Mutating a nanobody against peptide deformylase

The target is bacterial peptide deformylase: MPEEKILKIETGAENPILRKKCENIRKITPGIKKLIREMVKISLKKGIGLAANQIGKSLRLFVVTLPIGKEYYINTFINPEIIKTAREQIIDKEGCLSLPNFTAGIKRFNDLTLKYLDENERDKNLEASGLLARVIQHEMDHLNGILICDKQI

The starting nanobody, numbered sequentially like the target, is: ELQLVESGGGLVQAGGSLTVSCAASGFRLRGHVMGWSRQAPGKERELVAGIWFLGMITYADTVKGRFTISRDNAKNTLYLQMNSLKPEDTAMYYCARFFFGGKQLPKVDYWGQGTQVTVSG

The predicted pose of the binder on its target:
């Protein structure tokens, strides 16, 4: 990375960077690993998840940083794909770093299976439910240029 | 309507055991972050046990090894089994559901009415 630079959160429902479909990552370079570390830092300070396009990088990559008591669940999802969902859908409130002062009721699947690469290029499957499933779907939408204002009830 | 209803509190001797339960309605416990908090007179509310996504469980240091949180998804009920009880465990015990609205720290979006646990001796 060039000299230390604070990455800005992209904001606005009409921001073209937030509306563009993100590209798959072909190779996990040292530059990608550095980006992941920066995304985790931002997410720990400001939220519970962050997609790469929210900081101006049109890449199919997001991180999750969920508190567990005094510690955090931290995971990185490269080229993620939801491969299964269960029928049950739950409406709950969501906010978004890219839509300041906006919250809405959003319907999400309560259960999903996600296929992804970790930062070491290993194939992974994750069965998620509840809050984790909601966060994953929120971040997947970012990668497809979809914002919660499109889905509010 | 979303509700959390605690029960099972009461008077118990030091060294004894008690299980409190929390029946949830209006949502499914599976997949939600749930916890038990307690409040003793004159003290702030304290999270004593949490059950998180992926089945991860946390305990406050003061109850670790003595308390066990669990849930029964079929009955939509959360439990706290409390063993080796001490007078300092005396408190109102609250069931809580946590909300993560884009902030680092979770906050409770629903509390139960509480159930009193009193440990004598």
């Amino acid at each position: 990375m060039p000299e230390e630079k604070i990455l800005k959160i992209e904001t606005g429902a009409e921001n073209p960077i937030l509306r563009k479909k993100c590209e798959n990552i072909r190779k996990i370079t040292p530059g990608i690993k550095k980006l992941i570390r920066e995304m985790v830092k931002i997410s720990l300070k400001k939220g519970i998840g962050l997609a790469a396009n929210q900081i101006g990088k049109s890449l199919r990559l997001f991180v999750v940083t969920l508190p567990i008591g005094k510690e955090y669940y931290i995971n990185t999802f490269i080229n993620p794909e939801i491969i299964k969902t269960a029928r049950e859908q739950i409406i709950d409130k969501e906010g978004c770093l890219s839509l300041p002062n906006f919250t809405a009721g959003i319907k999400r699947f309560n259960d999903l299976t996600l296929k992804y690469l970790d930062e070491n290029e290993r194939d992974k499957n994750l069965e998620a439910s509840g809050l984790l499933a909601r966060v994953i779907q929120h971040e997947m939408d970012h990668l497809n240029g979809i914002l919660i204002c499109d889905k509010q009830i | 309507e979303l509700q959390l209803v605690e029960s099972g509190g009461g008077l118990v001797q030091a060294g004894g055991s008690l299980t409190v339960s929390c029946a949830a309605s209006g949502f499914r416990l599976r997949g939600h972050v749930m916890g038990w908090s307690r409040q003793a007179p004159g003290k702030e509310r304290e999270l004593v046990a949490g059950i998180w996504f992926l089945g991860m469980i946390t305990y406050a240091d003061t109850v670790k090894g003595r308390f066990t949180i669990s849930r029964d998804n079929a009955k939509n009920t959360l439990y706290l089994q409390m063993n080796s009880l001490k007078p300092e465990d005396t408190a109102m015990y609250y069931c809580a559901r946590f909300f993560f609205g884009g902030k680092q720290l979770p906050k409770v979006d629903y509390w139960g009415q509480g159930t009193q646990v009193t440990v004598s001796g």

Every structure and every change in binding described here is a computed prediction, and none has been checked by experiment.

The first variant makes two mutations in the binder's CDR3 loop, G to D at position 102 and K to M at position 103. If you make both, predicted binding goes down. Beforehand, G102 only brushes the target's K46 and G47, and K103 grazes that same G47. The variant cannot be placed reliably on the target, so contacts don't explain the loss, and neither mutation can be singled out. The starting design remains the incumbent, the best design so far.

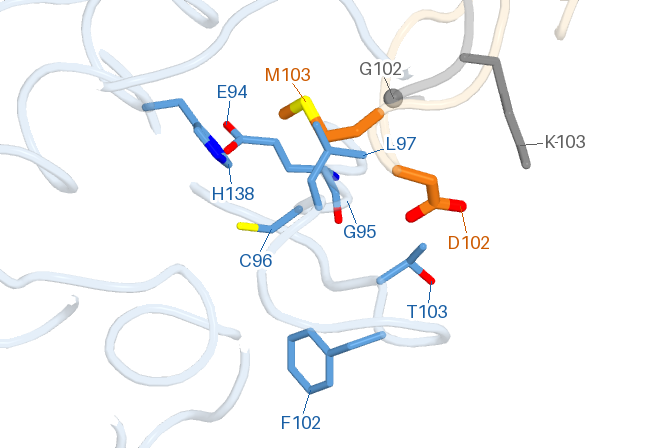
G to D at 102 and K to M at 103, laid onto the earlier pose near target E94, G95, C96 and L97, with old side chains gray, new ones orange and target residues blue. Dashes in these pictures mark polar contacts in a single prediction; the text follows the consensus of the predictions, so the two can differ.

For G to M at position 102, the model expects binding to hold about level. Methionine reaches the target's I48, G95, V135 and H138, where glycine has no side chain to offer. Elsewhere, though, the binder's R97 loses its salt bridge to target D92, which may cancel the gain. The incumbent stays.

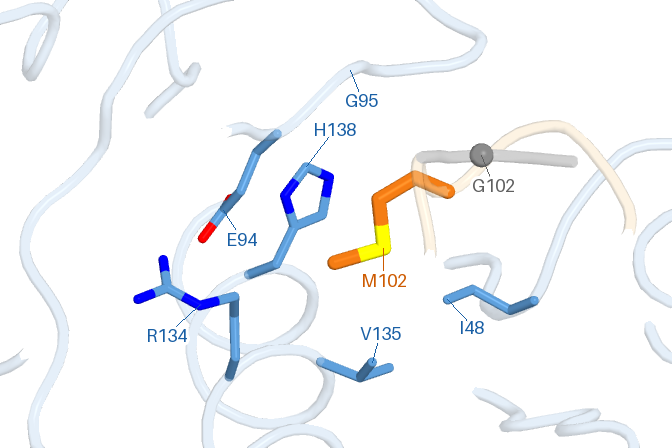
G to M at 102, with target I48, E94, G95, R134, V135 and H138.

W to Y at position 52, in CDR2, is likely an improvement in predicted binding. Tryptophan lies against the target's P67, I68 and G69. The smaller tyrosine keeps the I68 contact and forms a hydrogen bond to the backbone of G69, suggesting that a well-placed polar group is worth more here than a broad ring. This variant becomes the incumbent.

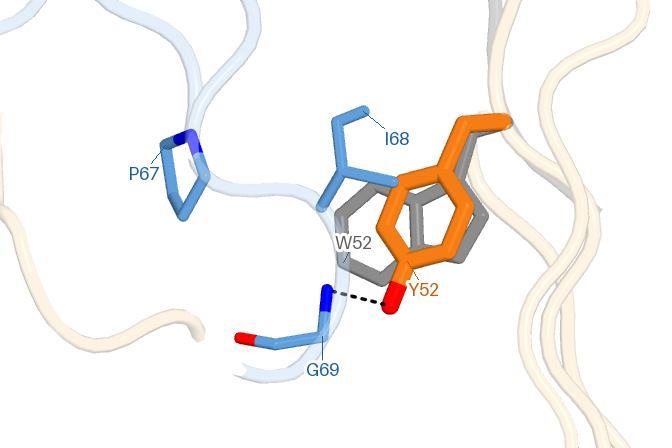
W to Y at 52, with target P67, I68 and G69.

Per the model, F to L at position 100 moves binding downward from the incumbent. This CDR3 phenylalanine touches both P67 and L131 on the target, while leucine keeps only L131. It may take the reach of an aromatic ring to span the two, and the mutation is dropped.

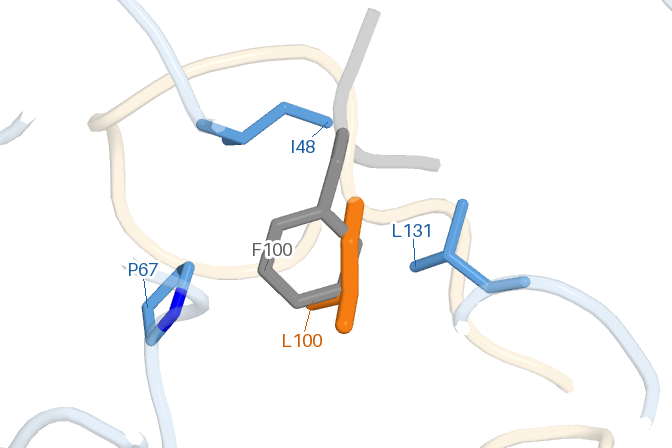
F to L at 100, with target I48, P67 and L131.

With F to L at position 53, the binder is predicted to hold the target far less firmly. F53, in CDR2, sits against a hydrophobic patch formed by the target's L66, I68, Y73 and L132. Leucine is also hydrophobic but may lack the size and flat face to fill it. That is only an inference, since the variant has no dependable pose. Phenylalanine stays.

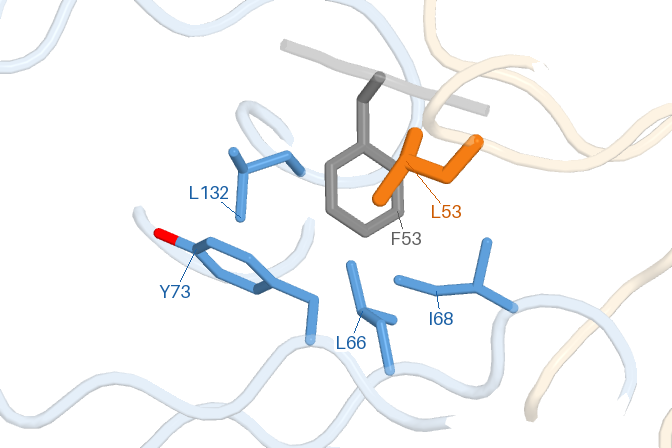
F to L at 53, with target L66, I68, Y73 and L132.

If you change M to K at position 56, also in CDR2, predicted binding drops sharply. Methionine rests on the target's I68 and Y73, and lysine retains only I68. Losing Y73 while bringing a charge to the edge of a greasy patch could account for the cost. The incumbent is unchanged.

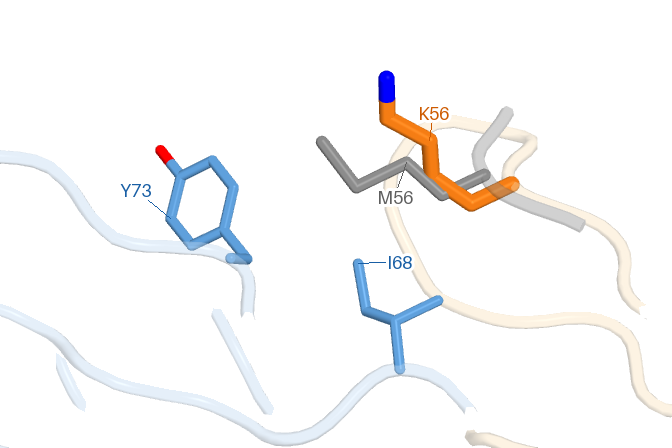
M to K at 56, with target I68 and Y73.

For R to Y at position 28, in CDR1, the model expects binding to fall steeply. Arginine lies against the target's E88 and forms a salt bridge with it. Tyrosine still touches E88 without pairing with its charge, though that difference alone need not explain so large a fall. The variant is set aside.

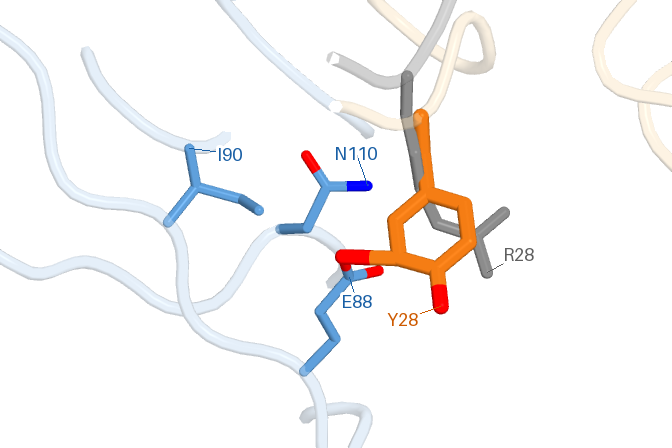
R to Y at 28, with target E88, I90 and N110.

R to N at position 30 is likely a major setback for predicted binding. This CDR1 arginine forms a salt bridge with the target's D111, which a short, neutral asparagine could not reproduce. That is a plausible cause, but the variant's placement is too uncertain to confirm it. R30 is retained.

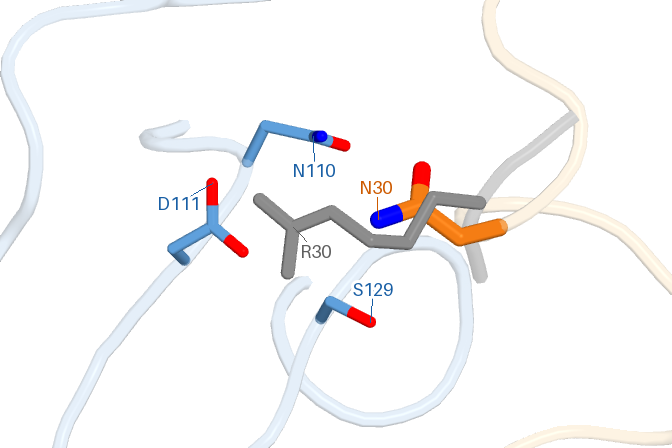
R to N at 30, laid onto the earlier pose near target N110, D111 and S129.

The next variant pairs F to Y at position 100 with G to M at position 102. Per the model, binding moves upward from the incumbent. Tyrosine keeps phenylalanine's contacts with target P67 and L131, adds I48 and L66, and hydrogen bonds to the backbone of P67. Where glycine only skims target K46, G47 and I48, methionine settles against I48, E94, G95, R134, V135 and H138, and its backbone forms a hydrogen bond with that of I48.

M102 alone made little difference in the starting design, and Y100 has no solo test, so the gain could come from either or from their combination. Both are carried forward in the new incumbent.

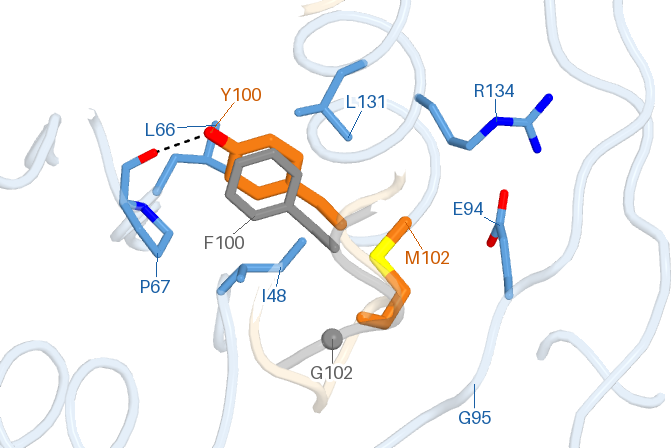
F to Y at 100 and G to M at 102, with target I48, L66, P67, E94, G95, L131 and R134.

With L to I at position 54, the binder is expected to grip the target much less firmly. This CDR2 leucine nestles against the target's Y73, L126 and L132. Isoleucine is the same size but branches closer to the backbone, so shape may be the problem, although there is no trustworthy pose to check. Leucine stays.

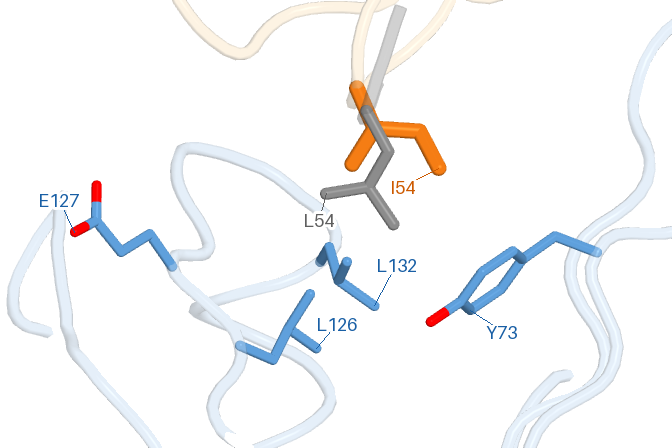
L to I at 54, with target Y73, L126, E127 and L132.

If you mutate F to S at position 53, computed binding goes down a long way. The model cannot settle on a placement for this variant, but a small, polar serine would presumably leave bare the surface that the ring covers on target L66, I68, Y73 and L132. The incumbent stands.

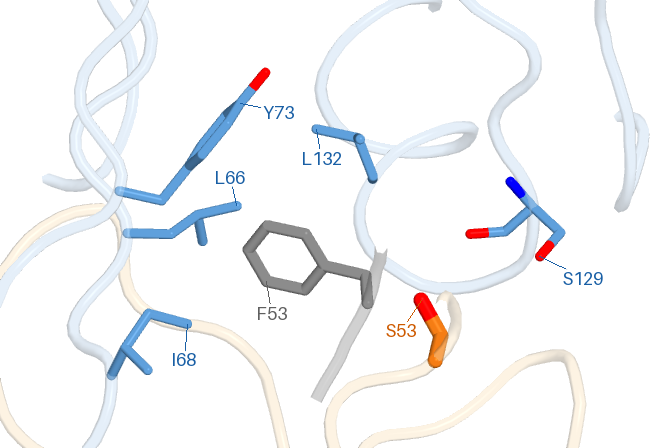
F to S at 53, laid onto the earlier pose near target L66, I68, Y73, S129 and L132.

For G to Y at position 31, in CDR1, the model expects binding to rise. Glycine contributes a hydrogen bond from its backbone to that of target L131. Tyrosine instead lies against the target's N110, D111, S129 and G130 and hydrogen bonds to D111. A ring with a polar tip seems to suit this polar surface well enough to repay the lost bond. Y31 joins the incumbent.

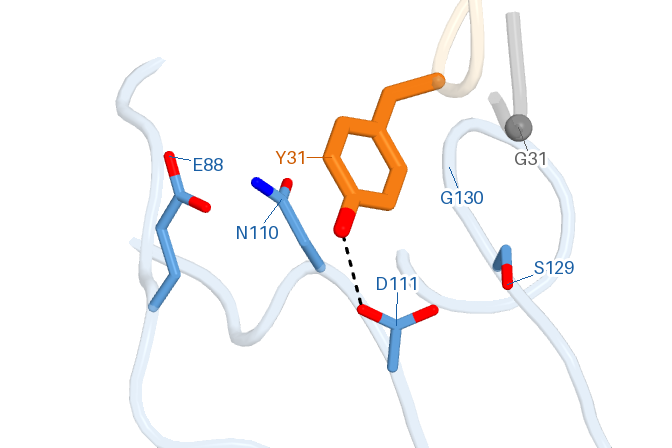
G to Y at 31, with target E88, N110, D111, S129 and G130.

H to Y at position 32, next along CDR1, is likely a wash for predicted binding. Histidine hardly reaches the target's D92, and tyrosine makes only glancing contact with I90 and D92. The binder's Y100 also loses its packing against target I48. The larger ring appears to find little to hold, and it is not kept.

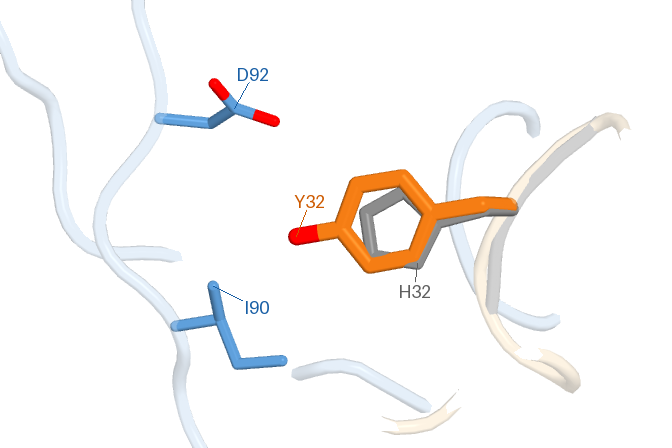
H to Y at 32, with target I90 and D92.

F to S at position 53 comes up again, now with Y31 in place. Per the model, binding moves far below the incumbent's. Phenylalanine's close fit against target L66, I68, Y73 and L132 gives way to faint contact with L66, L131 and L132, and the binder's Y100 comes away from target L66. This supports the idea that serine is too small for the patch, and the variant is discarded.

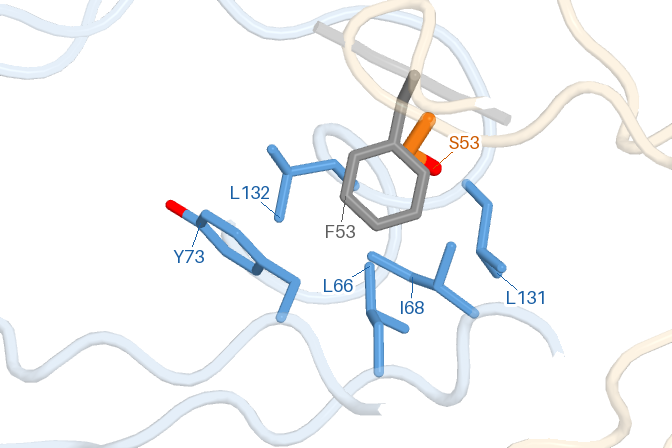
F to S at 53, with target L66, I68, Y73, L131 and L132.

With F to S at position 53 and M to L at position 56 together, the binder is predicted to hold on far less firmly. Serine only grazes the target's S129, L131 and L132, while leucine rests on target I68 in place of methionine's contact with Y73. Over in CDR3, M102 loses its backbone hydrogen bond to target I48 and its contact with R134. Serine is the likely culprit, given its effect alone. Neither mutation is kept.

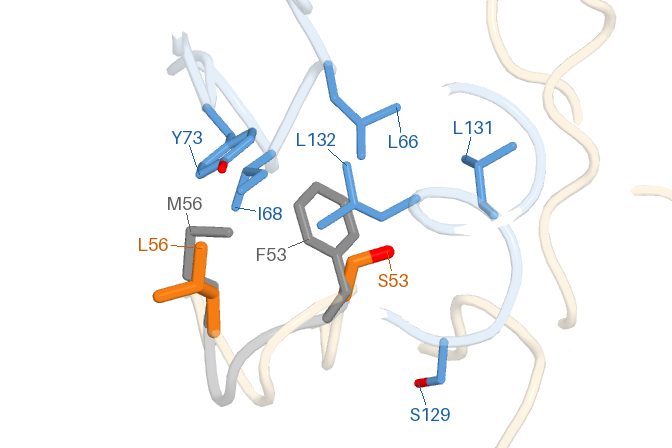
F to S at 53 and M to L at 56, with target L66, I68, Y73, S129, L131 and L132.

If you make M to L at position 56 by itself, predicted binding stays roughly put. The incumbent's methionine touches target Y73, and leucine touches both Y73 and I68. Set beside the lysine result, this suggests that the position needs hydrophobic character more than one exact shape. The incumbent keeps methionine.

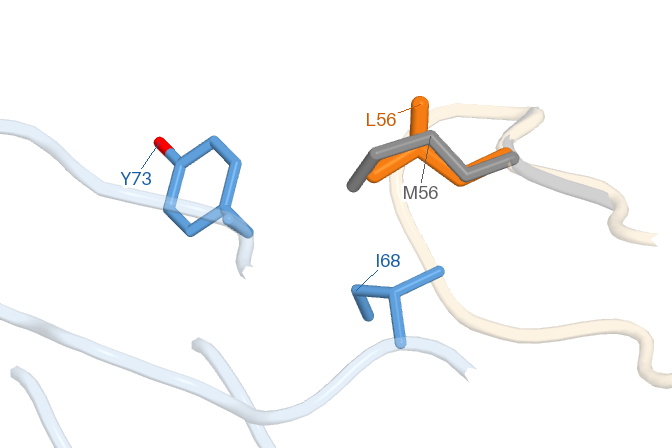
M to L at 56, with target I68 and Y73.

For R to E at position 28, the model expects binding to hold about steady. The salt bridge to target E88 is replaced by two negative charges close together, which would ordinarily be unfavorable. The bridge therefore looks dispensable, at least with Y31 present, and the contacts don't explain why glutamate is tolerated when tyrosine was so costly. Arginine stays.

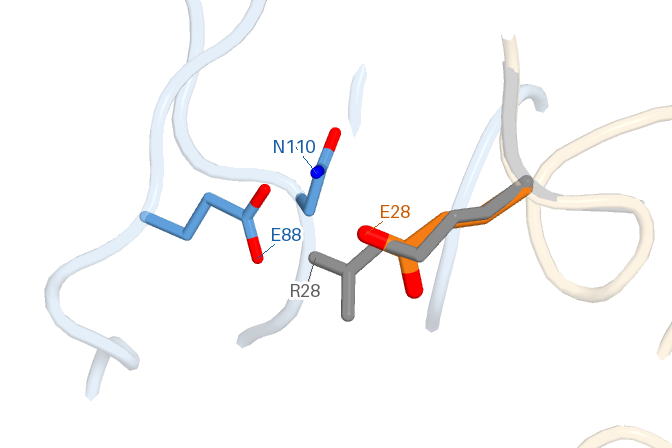
R to E at 28, with target E88 and N110.

F to S at position 53 combined with Q to P at position 104 is likely a large setback for predicted binding. In the incumbent, F53 covers target L66, I68, Y73 and L132, while Q104, in CDR3, just skims target I48. No reliable pose emerges for the variant. Serine alone is enough for a loss this large, so proline's effect is unknown, and neither is adopted.

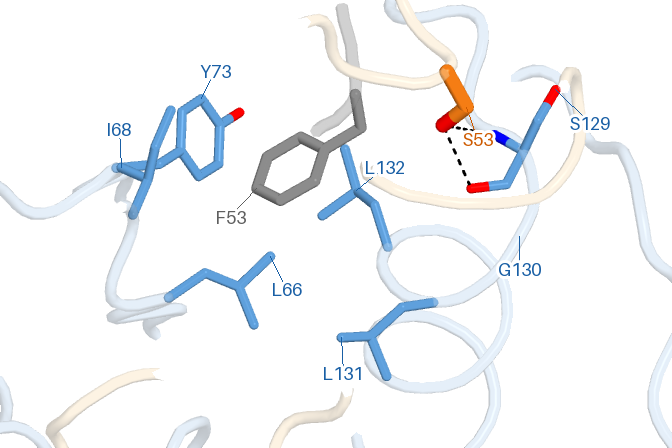
F to S at 53, with target L66, I68, Y73, S129, G130, L131 and L132.

The best design overall carries G to Y at position 31, W to Y at position 52, F to Y at position 100 and G to M at position 102. It is predicted to bind far better than the starting nanobody, and its interface is modelled with confidence.

Its sequence is: ELQLVESGGGLVQAGGSLTVSCAASGFRLRYHVMGWSRQAPGKERELVAGIYFLGMITYADTVKGRFTISRDNAKNTLYLQMNSLKPEDTAMYYCARFFYGMKQLPKVDYWGQGTQVTVSG

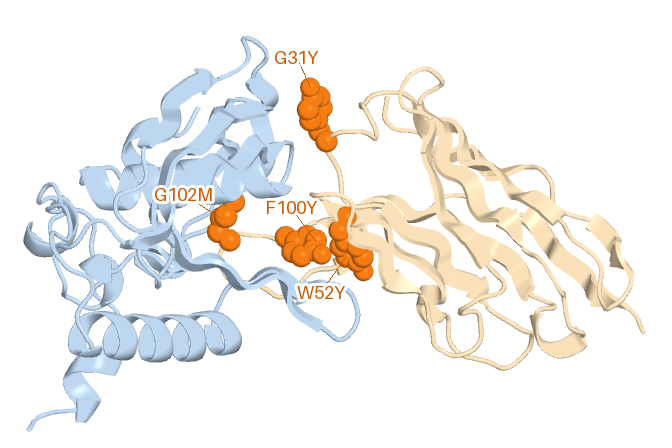
The final complex, with the target pale blue, the binder pale orange and the side chains that differ from the start shown as orange spheres.

Against this target, the predictions favor a closely fitted hydrophobic CDR2. That means phenylalanine at binder position 53 and leucine at 54, together covering target L66, I68, Y73, L126 and L132, with methionine or leucine at 56 alongside. Around this core they favor tyrosines that both pack and hydrogen bond: position 31 to target D111, position 52 to the backbone of target G69, and position 100 to the backbone of target P67. The last is supported only together with methionine at 102, which reaches the target's surface around I48, V135 and H138. Arginine at 30, paired with target D111, is also worth keeping.

The predictions argue against shrinking the binder's F53, moving the branch point at 54, and putting lysine at 56, leucine at 100, asparagine at 30 or tyrosine at 28. They also disfavor aspartate at 102 combined with methionine at 103. Glutamate at 28 and tyrosine at 32 are tolerated, but neither brings a predicted gain.